# Substitutions in an antibody Fv designed against an acyl carrier protein

The target was an acyl carrier protein from Micromonosporaceae.

Target sequence: MPTGTADRATVADTVKRLAIAHSKLTISTDGITEAEPLAGPLLDVTSLGLLTVLLKIEEELGVTLPDDLFSAPLPRTVGDLVDLVQRAAR

Starting Fv, numbered sequentially along each chain: VH: EVQLLESGGGLVQPGGSLRLSCAASGFTFDELVMSWVRQAPGKGLEWVSAINGLRGSTYYADSVKGRFTISRDNSKNTLYLQMNSLRAEDTAVYYCAKVLADPSDPTFWGQGTLVTVSS VL: DIQMTQSPSSLSASVGDRVTITCRASQSIWATLNWYQQKPGKAPKLLIYADDKLQSGVPSRFSGSGSGTDFTLTISSLQPEDFATYYCQQLSVRSSTFGQGTKVEIK

Backbone model:
């Protein structure tokens, strides 16, 4: 059984908070949908930013994401990243 | 200002051991990756090892697995590389680096410390 | 594991020339590609991060492009101070790999 932090709502909240913090925004997680582009003008999460956010997700959720995570398609939206993290954390 | 200062290099015989240190200043260690990169004389850059700051997860190039151990002491803001069972091919300048970069968190390298493994 | 193949290994060019250096990854994955300049006796200096982002303080004649497996560093008008060796670096969460380097000599 994955940890209690693996349900989609928890993962989505964690991803949004950490992306917002990385981008130094002062908006709430309600200000972002799962359709929001990671590399778009609002979040502006670069490829290096994505690596940083993933490291923080690992720490906050208390999980170790598998080494083959990076064989998956590059996430383009917040929802893509939530899907990726949820599948990898199962 | 961010500074990384390596020390502990020197001449050592094959099979010997050496411990490198990297004193960091001007930033607080956090979840960012710190790493060791080496450069043999006249050769290119080779990534050696990395450590995640808070969880202590460690990663190694195949060429050094089982012989080298990366560690850090966050209270001293210091990164370490314990090198055991040294071989001639380990001869290089060893750099420590903070390698994740964006406009607000630039990449920094130390000046390097020379390790020579020779009879 | 990811191999980075950098080409050419060396080149000679005149001041004002357009210079192109390429890196090819052994497989298409998330590439967080950096480009570095290194002069003799010095630590590497970051030029380009995240495939195509110019580091602060780096002249605009440097640019990065590419994705997937093929990446390019371009110097649009080579200057005398650009004599150096250039390296690409692929980063992932857990590892890193450098290209073999390209030595640029100015005639």
């Amino acid at each position: 059984m994955p940890t209690g932090t693996a349900d989609r709502a928890t993962v989505a909240d964690t991803v949004k908070r950490l992306a917002i913090a990385h981008s130094k925004l002062t908006i709430s997680t309600d200000g972002i949908t799962e359709a929001e582009p990671l590399a778009g003008p609002l979040l502006d999460v670069t490829s290096l930013g994505l690596l940083t956010v993933l490291l923080k997700i690992e720490e906050e959720l208390g999980v170790t994401l598998p080494d083959d995570l990076f064989s998956a398609p590059l996430p383009r939206t917040v929802g893509d990243l939530v899907d990726l993290v949820q599948r990898a954390a199962r | 200002e961010v500074q990384l200062l390596e020390s502990g290099g020197g001449l050592v015989q094959p099979g010997g051991s050496l411990r490198l240190s990297c004193a960091a200043s001007g930033f607080t260690f956090d979840e960012l990756v710190m790493s060791w990169v080496r450069q043999a004389p006249g050769k290119g850059l080779e990534w050696v090892s990395a450590i995640n700051g808070l969880r202590g997860s460690t990663y190694y190039a195949d060429s050094v697995k089982g012989r080298f151990t990366i560690s850090r002491d966050n209270s001293k803001n210091t990164l370490y590389l314990q090198m055991n069972s040294l071989r001639a091919e380990d001869t290089a300048v060893y750099y420590c680096a903070k390698v994740l970069a964006d406009p607000s968190d630039p990449t920094f390298w130390g000046q390097g410390t020379l390790v020579t493994v020779s009879s | 594991d990811i191999q980075m193949t950098q080409s050419p290994s060396s080149l000679s060019a005149s001041v004002g020339d357009r210079v192109t250096i390429t890196c090819r990854a052994s497989q298409s994955i998330w590439a967080t590609l950096n480009w570095y300049q290194q002069k003799p006796g010095k630590a590497p200096k970051l030029l380009i991060y995240a495939d195509d982002k110019l580091q602060s303080g780096v002249p605009s004649r440097f640019s990065g492009s590419g994705s997937g497996t093929d990446f390019t560093l371009t110097i649009s008008s080579l200057q005398p101070e650009d004599f150096a060796t250039y390296y690409c670096q692929q980063l992932s969460v857990r590892s890193s790999t450098f290209g073999q380097g390209t030595k640029v000599e100015i005639k």

All structures and effects on binding were computed rather than measured.

## CDR-H3 and neighbouring loops

With heavy-chain T107→L, predicted engagement with the target likely remained steady, and the starting design stayed the parent. Neither threonine nor leucine made a stable target contact from this CDR-H3 position.

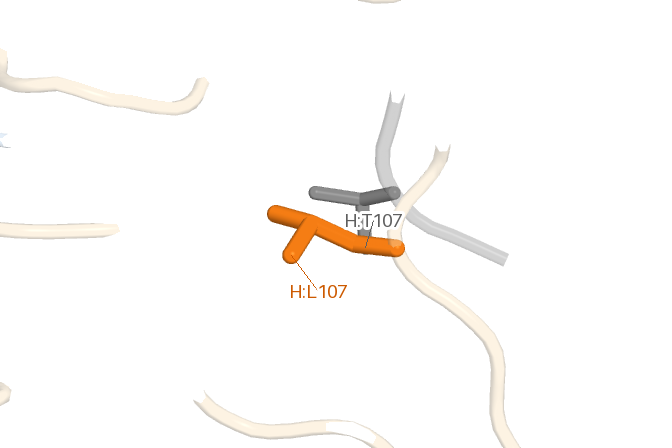
Heavy-chain T107→L, with no target residue near enough to draw; close-ups show the old side chain in gray, the new in orange and target residues in blue. The close-ups each come from a single predicted structure, whose polar contacts are dashed; the text counts only contacts that most of the models share.

Light-chain T32→W, when placed in the parent, seemed unfavorable to predicted binding. The CDR-L1 threonine had rested against target S47, L48 and L51, whereas the mutant could not be placed reliably. Tryptophan was probably too large to sit so close to this helix.

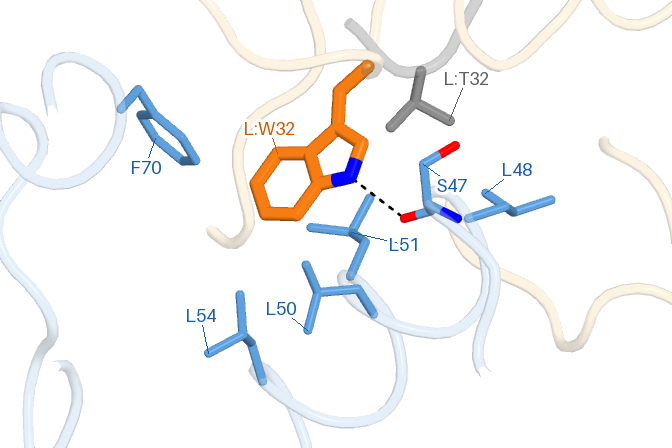
Light-chain T32→W with target S47, L48, L50, L51, L54 and F70.

Under heavy-chain E31→I, interaction with the target was predicted to be disfavored. The CDR-H1 glutamate had no persistent target partner and the mutant's binding mode was uncertain, so the contacts did not explain the loss.

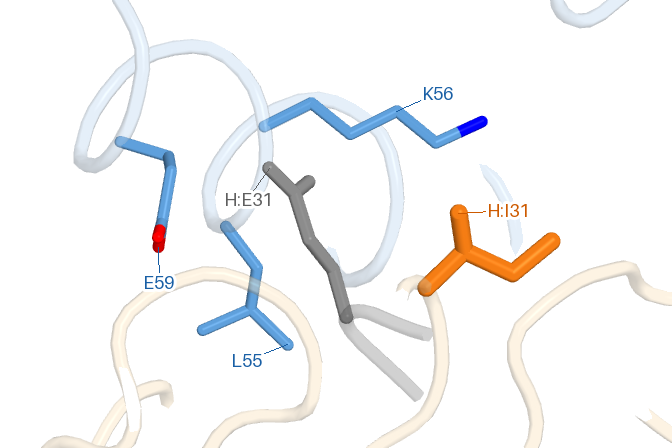
Heavy-chain E31→I with target L55, K56 and E59.

The heavy-chain A101→G mutant probably bound about as strongly as the parent in the model, and was not kept. This CDR-H3 residue went from grazing target L48 to grazing T52, while light-chain V93 exchanged packing on target F70 for L54. The alanine methyl apparently contributed little.

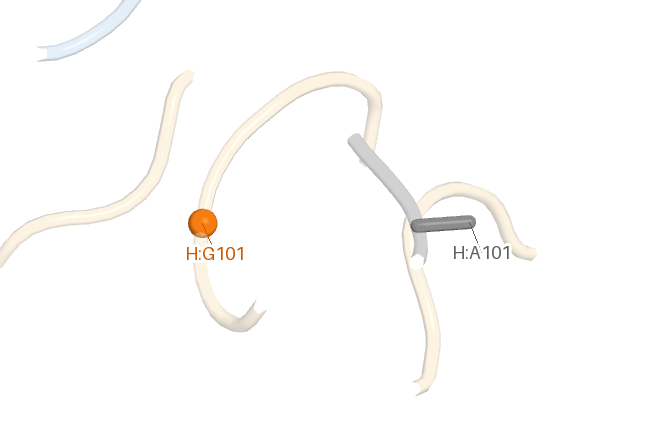
Heavy-chain A101→G, with the parent laid onto the mutant's pose and no target residue near enough to draw.

With light-chain L91→G in place, the binder appeared to underperform the parent in predicted binding. The CDR-L3 leucine had only brushed target L48 and L51, yet no dependable pose emerged without it. Glycine may have loosened the loop or left a gap beside these hydrophobic residues.

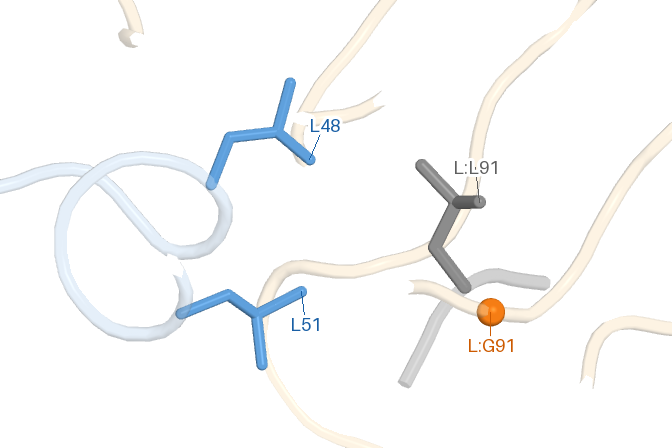
Light-chain L91→G laid onto the parent's pose, with target L48 and L51.

Heavy-chain S104→G tended to leave predicted binding alone, and the parent was retained. A faint contact between this CDR-H3 position and target K24 disappeared, while the backbone of heavy-chain A101 gained a hydrogen bond to target T52, without evident net benefit.

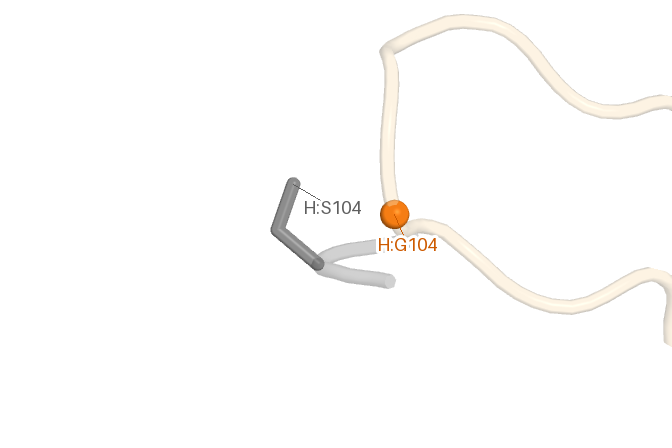
Heavy-chain S104→G, with the parent laid onto the mutant's pose and no target residue in drawing range.

## CDR-L1, CDR-L3 and CDR-H2

The light-chain W30→Y mutant's modelled engagement with the target likely faded. The CDR-L1 tryptophan had lain against target L50, L54, F70, L74 and P75 and hydrogen-bonded to the backbone of A72. Tyrosine gave no well-defined complex, perhaps because its smaller ring could not both cover this hydrophobic patch and position a donor as the indole did.

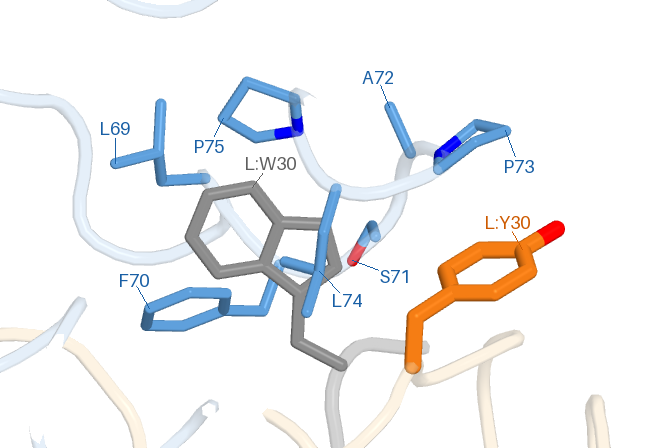
Light-chain W30→Y with target residues L69 through P75.

Light-chain T32→V seemed inconsequential for predicted binding and was not adopted. Valine kept the packing on target L48, though not on S47 or L51. Its tolerance, unlike that of tryptophan, suggested that compact size mattered more than the hydroxyl in this parent.

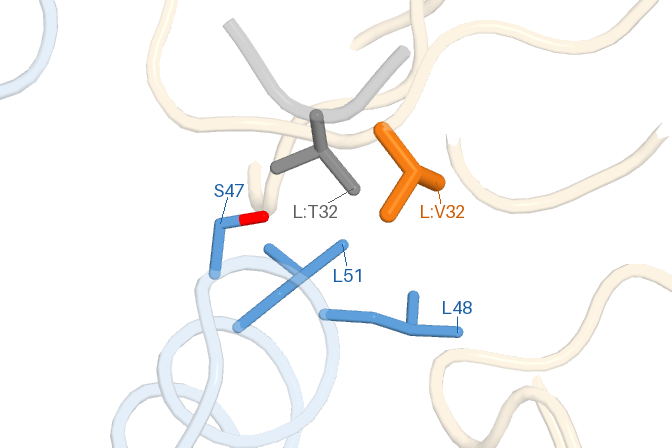
Light-chain T32→V with target S47, L48 and L51.

Under light-chain R94→F, interaction with the target was expected to be disfavored. The CDR-L3 arginine had formed salt bridges with target E58 and D67 and a hydrogen bond to the backbone of L65. The mutant's placement was unresolved, plausibly because phenylalanine offered this acidic site neither a charge nor a donor.

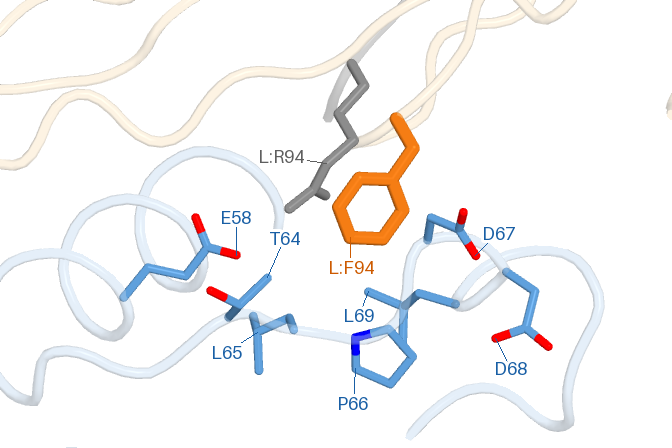
Light-chain R94→F with target E58 and T64 through L69.

The light-chain T32→H mutant probably bound less strongly, as computed. Threonine's packing on target S47, L48 and L51 gave way to an uncertain arrangement. Together with the tryptophan and valine results, this pointed to room for a small branched side chain but not a ring.

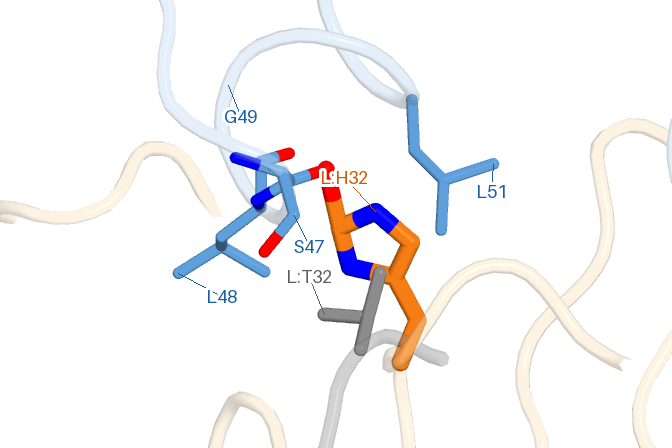
Light-chain T32→H with target S47, L48, G49 and L51.

With heavy-chain N52→D in place, predicted binding appeared to fall below the parent's. The CDR-H2 asparagine had lightly touched target L55, and the mutant had no convincing pose. A negative charge may have been costly beside a leucine on a helix that also carried E58 and E59.

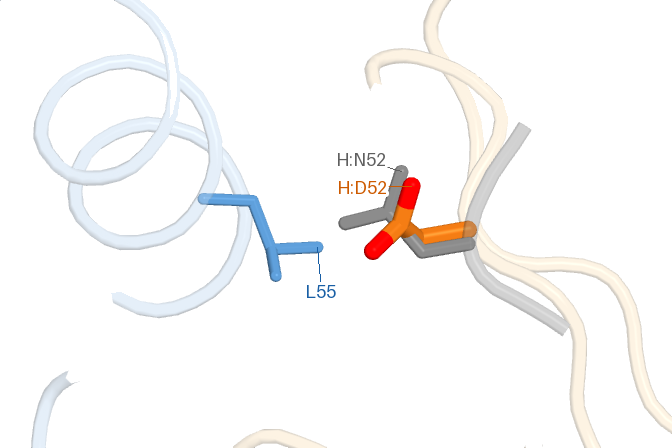
Heavy-chain N52→D with target L55.

Light-chain W30→M tended to worsen predicted binding. No reliable arrangement replaced tryptophan's broad packing around target F70 and L74 or its bond to the A72 backbone. Methionine is nonpolar but slender and flexible, so hydrophobicity alone seemed insufficient.

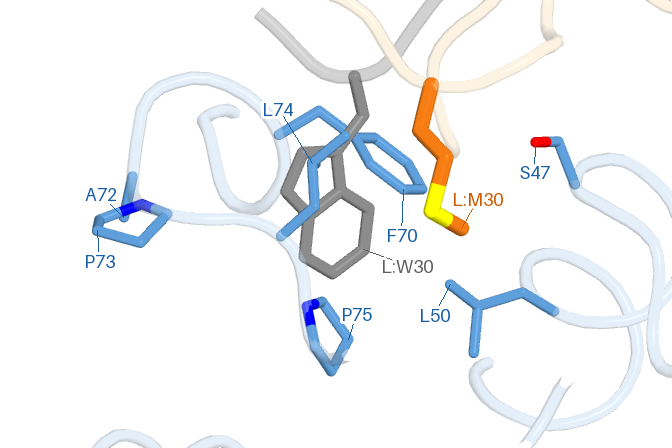
Light-chain W30→M with target S47, L50, F70 and A72 through P75.

Predicted engagement likely also weakened with light-chain W30→F. Phenylalanine kept an aromatic face for the patch around target F70 but lacked a donor for A72, and the complex was poorly defined. All the replacements thus suggested a need for the indole's area, its NH group, or both.

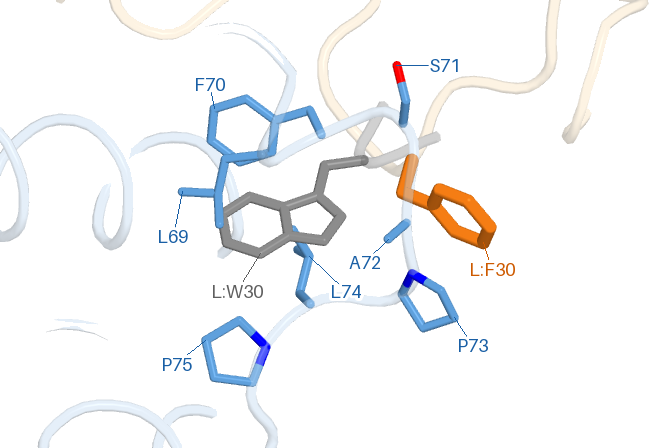
Light-chain W30→F with target residues L69 through P75.

Light-chain I29→M, when placed in the parent, seemed highly favorable to predicted binding, and this mutant became the parent. The CDR-L1 isoleucine had just reached target F70, whereas methionine skimmed F70, S71 and L74. Elsewhere, light-chain T32 gained hydrogen bonds to target S47 and the backbone of L48, and light-chain D51 also bonded to target S47. Because methionine's own contacts were slight, its longer, unbranched chain may have acted indirectly, letting nearby polar groups settle against the helix.

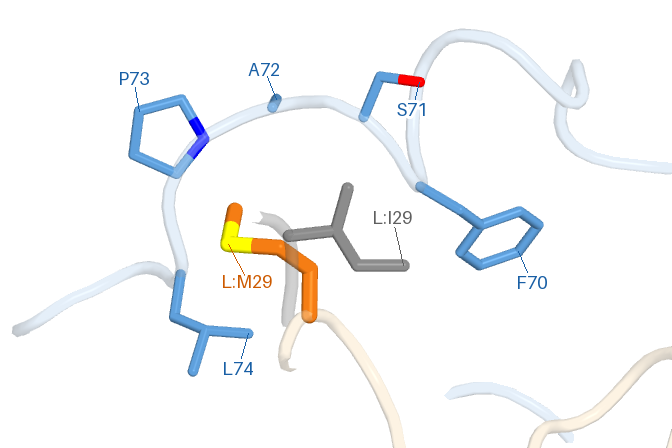
Light-chain I29→M with target F70, S71, A72, P73 and L74.

## Loops around the target's S47–E59 helix

Under heavy-chain L100→I, interaction with the target was predicted to be essentially unaffected, and the parent carrying light-chain M29 was retained. Packing by this CDR-H3 residue moved from target L48 and L51 to L51 and L55. The leucine-rich face apparently accepted either isomer.

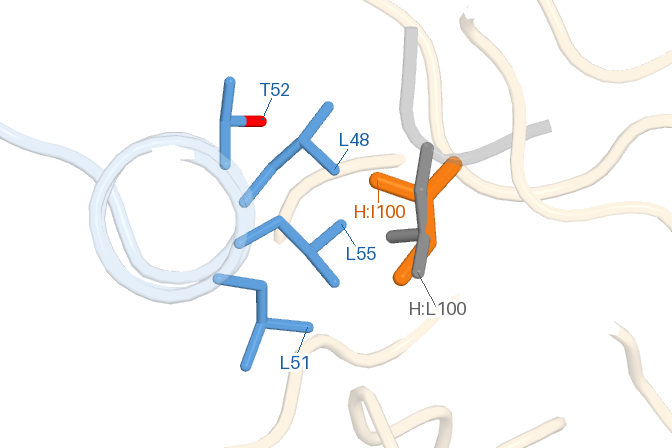
Heavy-chain L100→I with target L48, L51, T52 and L55.

The light-chain D51→F mutant probably bound far less strongly, according to the prediction. The CDR-L2 aspartate's hydrogen bond to target S47 vanished, and phenylalanine found no lasting contact. Light-chain T32 also lost its bonds to target S47 and L48, as did heavy-chain R55 its bond to target T64. A new hydrogen bond from the light-chain A31 backbone to target S47, and packing of light-chain S92 on target F70, did not compensate. The aspartate therefore seemed to support a wider polar network.

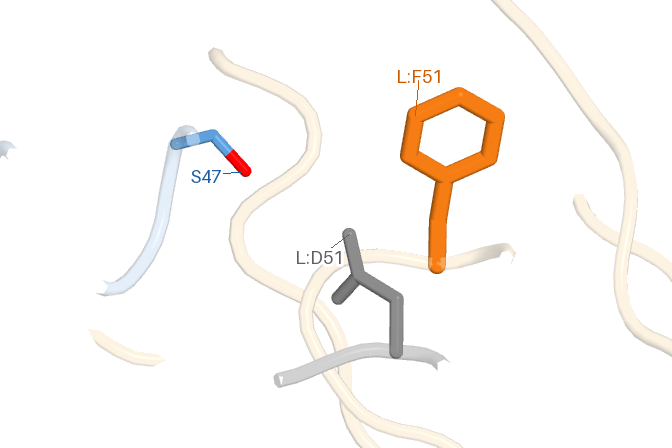
Light-chain D51→F with target S47.

With light-chain V93→L in place, the modelled binder appeared to outbind the parent, and it became the new parent. In CDR-L3, valine had contacted target L51 and F70, whereas leucine packed against L54, L55 and F70. Light-chain W30 also gained packing on target L69 and a backbone-to-backbone hydrogen bond with F70. The longer side chain probably filled this hydrophobic surface better and helped seat the tryptophan.

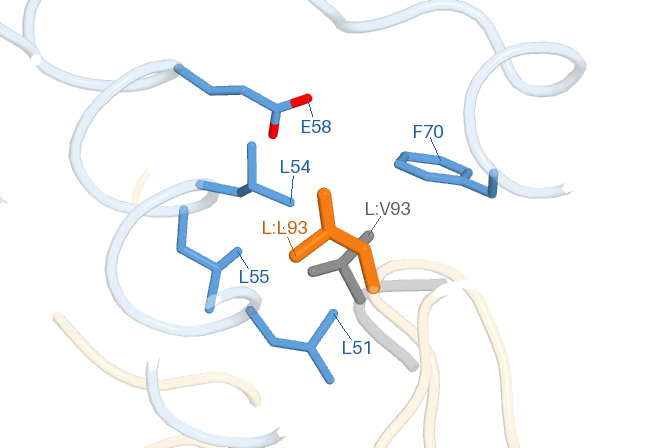
Light-chain V93→L with target L51, L54, L55, E58 and F70.

Heavy-chain S104→P tended to leave computed binding unchanged and was not carried forward. Serine had no stable target contact in this parent, while proline rested on target L48. Heavy-chain D102 gained packing and a salt bridge with target K56, and light-chain W30 reached target L81, but heavy-chain P103 lost its packing on target H22. As with glycine here, new contacts did not translate into a better design.

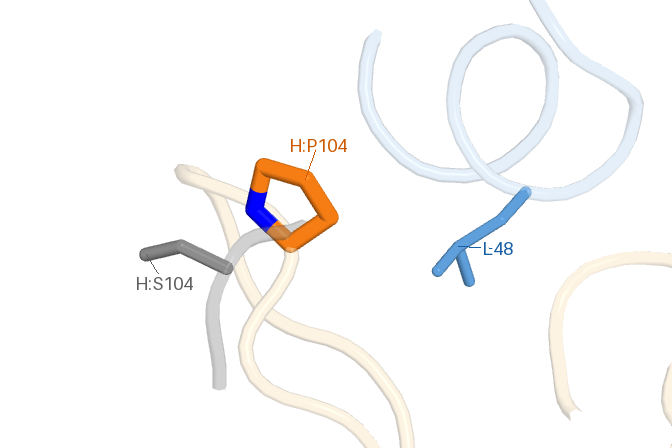
Heavy-chain S104→P with target L48.

## The whole interface

The best design carried light-chain I29→M + V93→L and was predicted to bind far better than the starting Fv, although confidence in its modelled interface was moderate.

Final sequence: VH: EVQLLESGGGLVQPGGSLRLSCAASGFTFDELVMSWVRQAPGKGLEWVSAINGLRGSTYYADSVKGRFTISRDNSKNTLYLQMNSLRAEDTAVYYCAKVLADPSDPTFWGQGTLVTVSS VL: DIQMTQSPSSLSASVGDRVTITCRASQSMWATLNWYQQKPGKAPKLLIYADDKLQSGVPSRFSGSGSGTDFTLTISSLQPEDFATYYCQQLSLRSSTFGQGTKVEIK

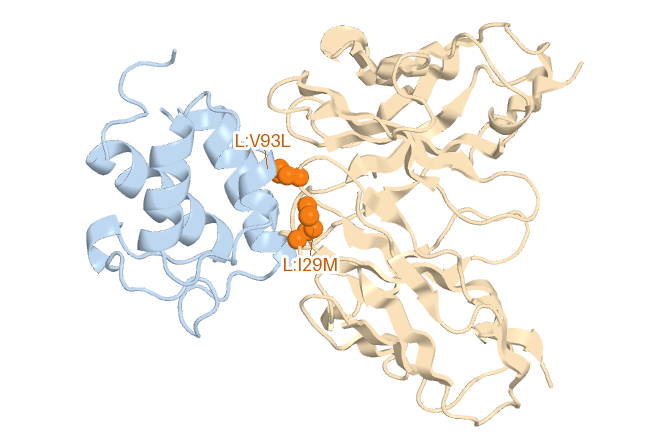
The final complex, with the target in pale blue, the binder in pale orange and the side chains from light-chain I29→M + V93→L as orange spheres.

The predictions favored a binder that covered the target's hydrophobic face and satisfied the polar groups beside it, chiefly through the light chain. They called for tryptophan at light-chain position 30, spanning the patch around target F70 and donating to the A72 backbone, supported by flexible light-chain M29 and aliphatic L93. Target E58 and D67 were suited by the positive charge of light-chain R94, and target S47 by the short hydrogen-bonding side chains of light-chain T32 and D51. Heavy-chain L54 and R55 added contacts around target E59 but were never varied, while the CDR-H3 substitutions made little difference.

The predictions argued against rings at light-chain position 32, smaller replacements for light-chain W30, and phenylalanine in place of light-chain D51 or R94. They also favored keeping light-chain L91 and heavy-chain E31 and N52, where sparse or absent target contacts did not mean that a residue could be freely replaced.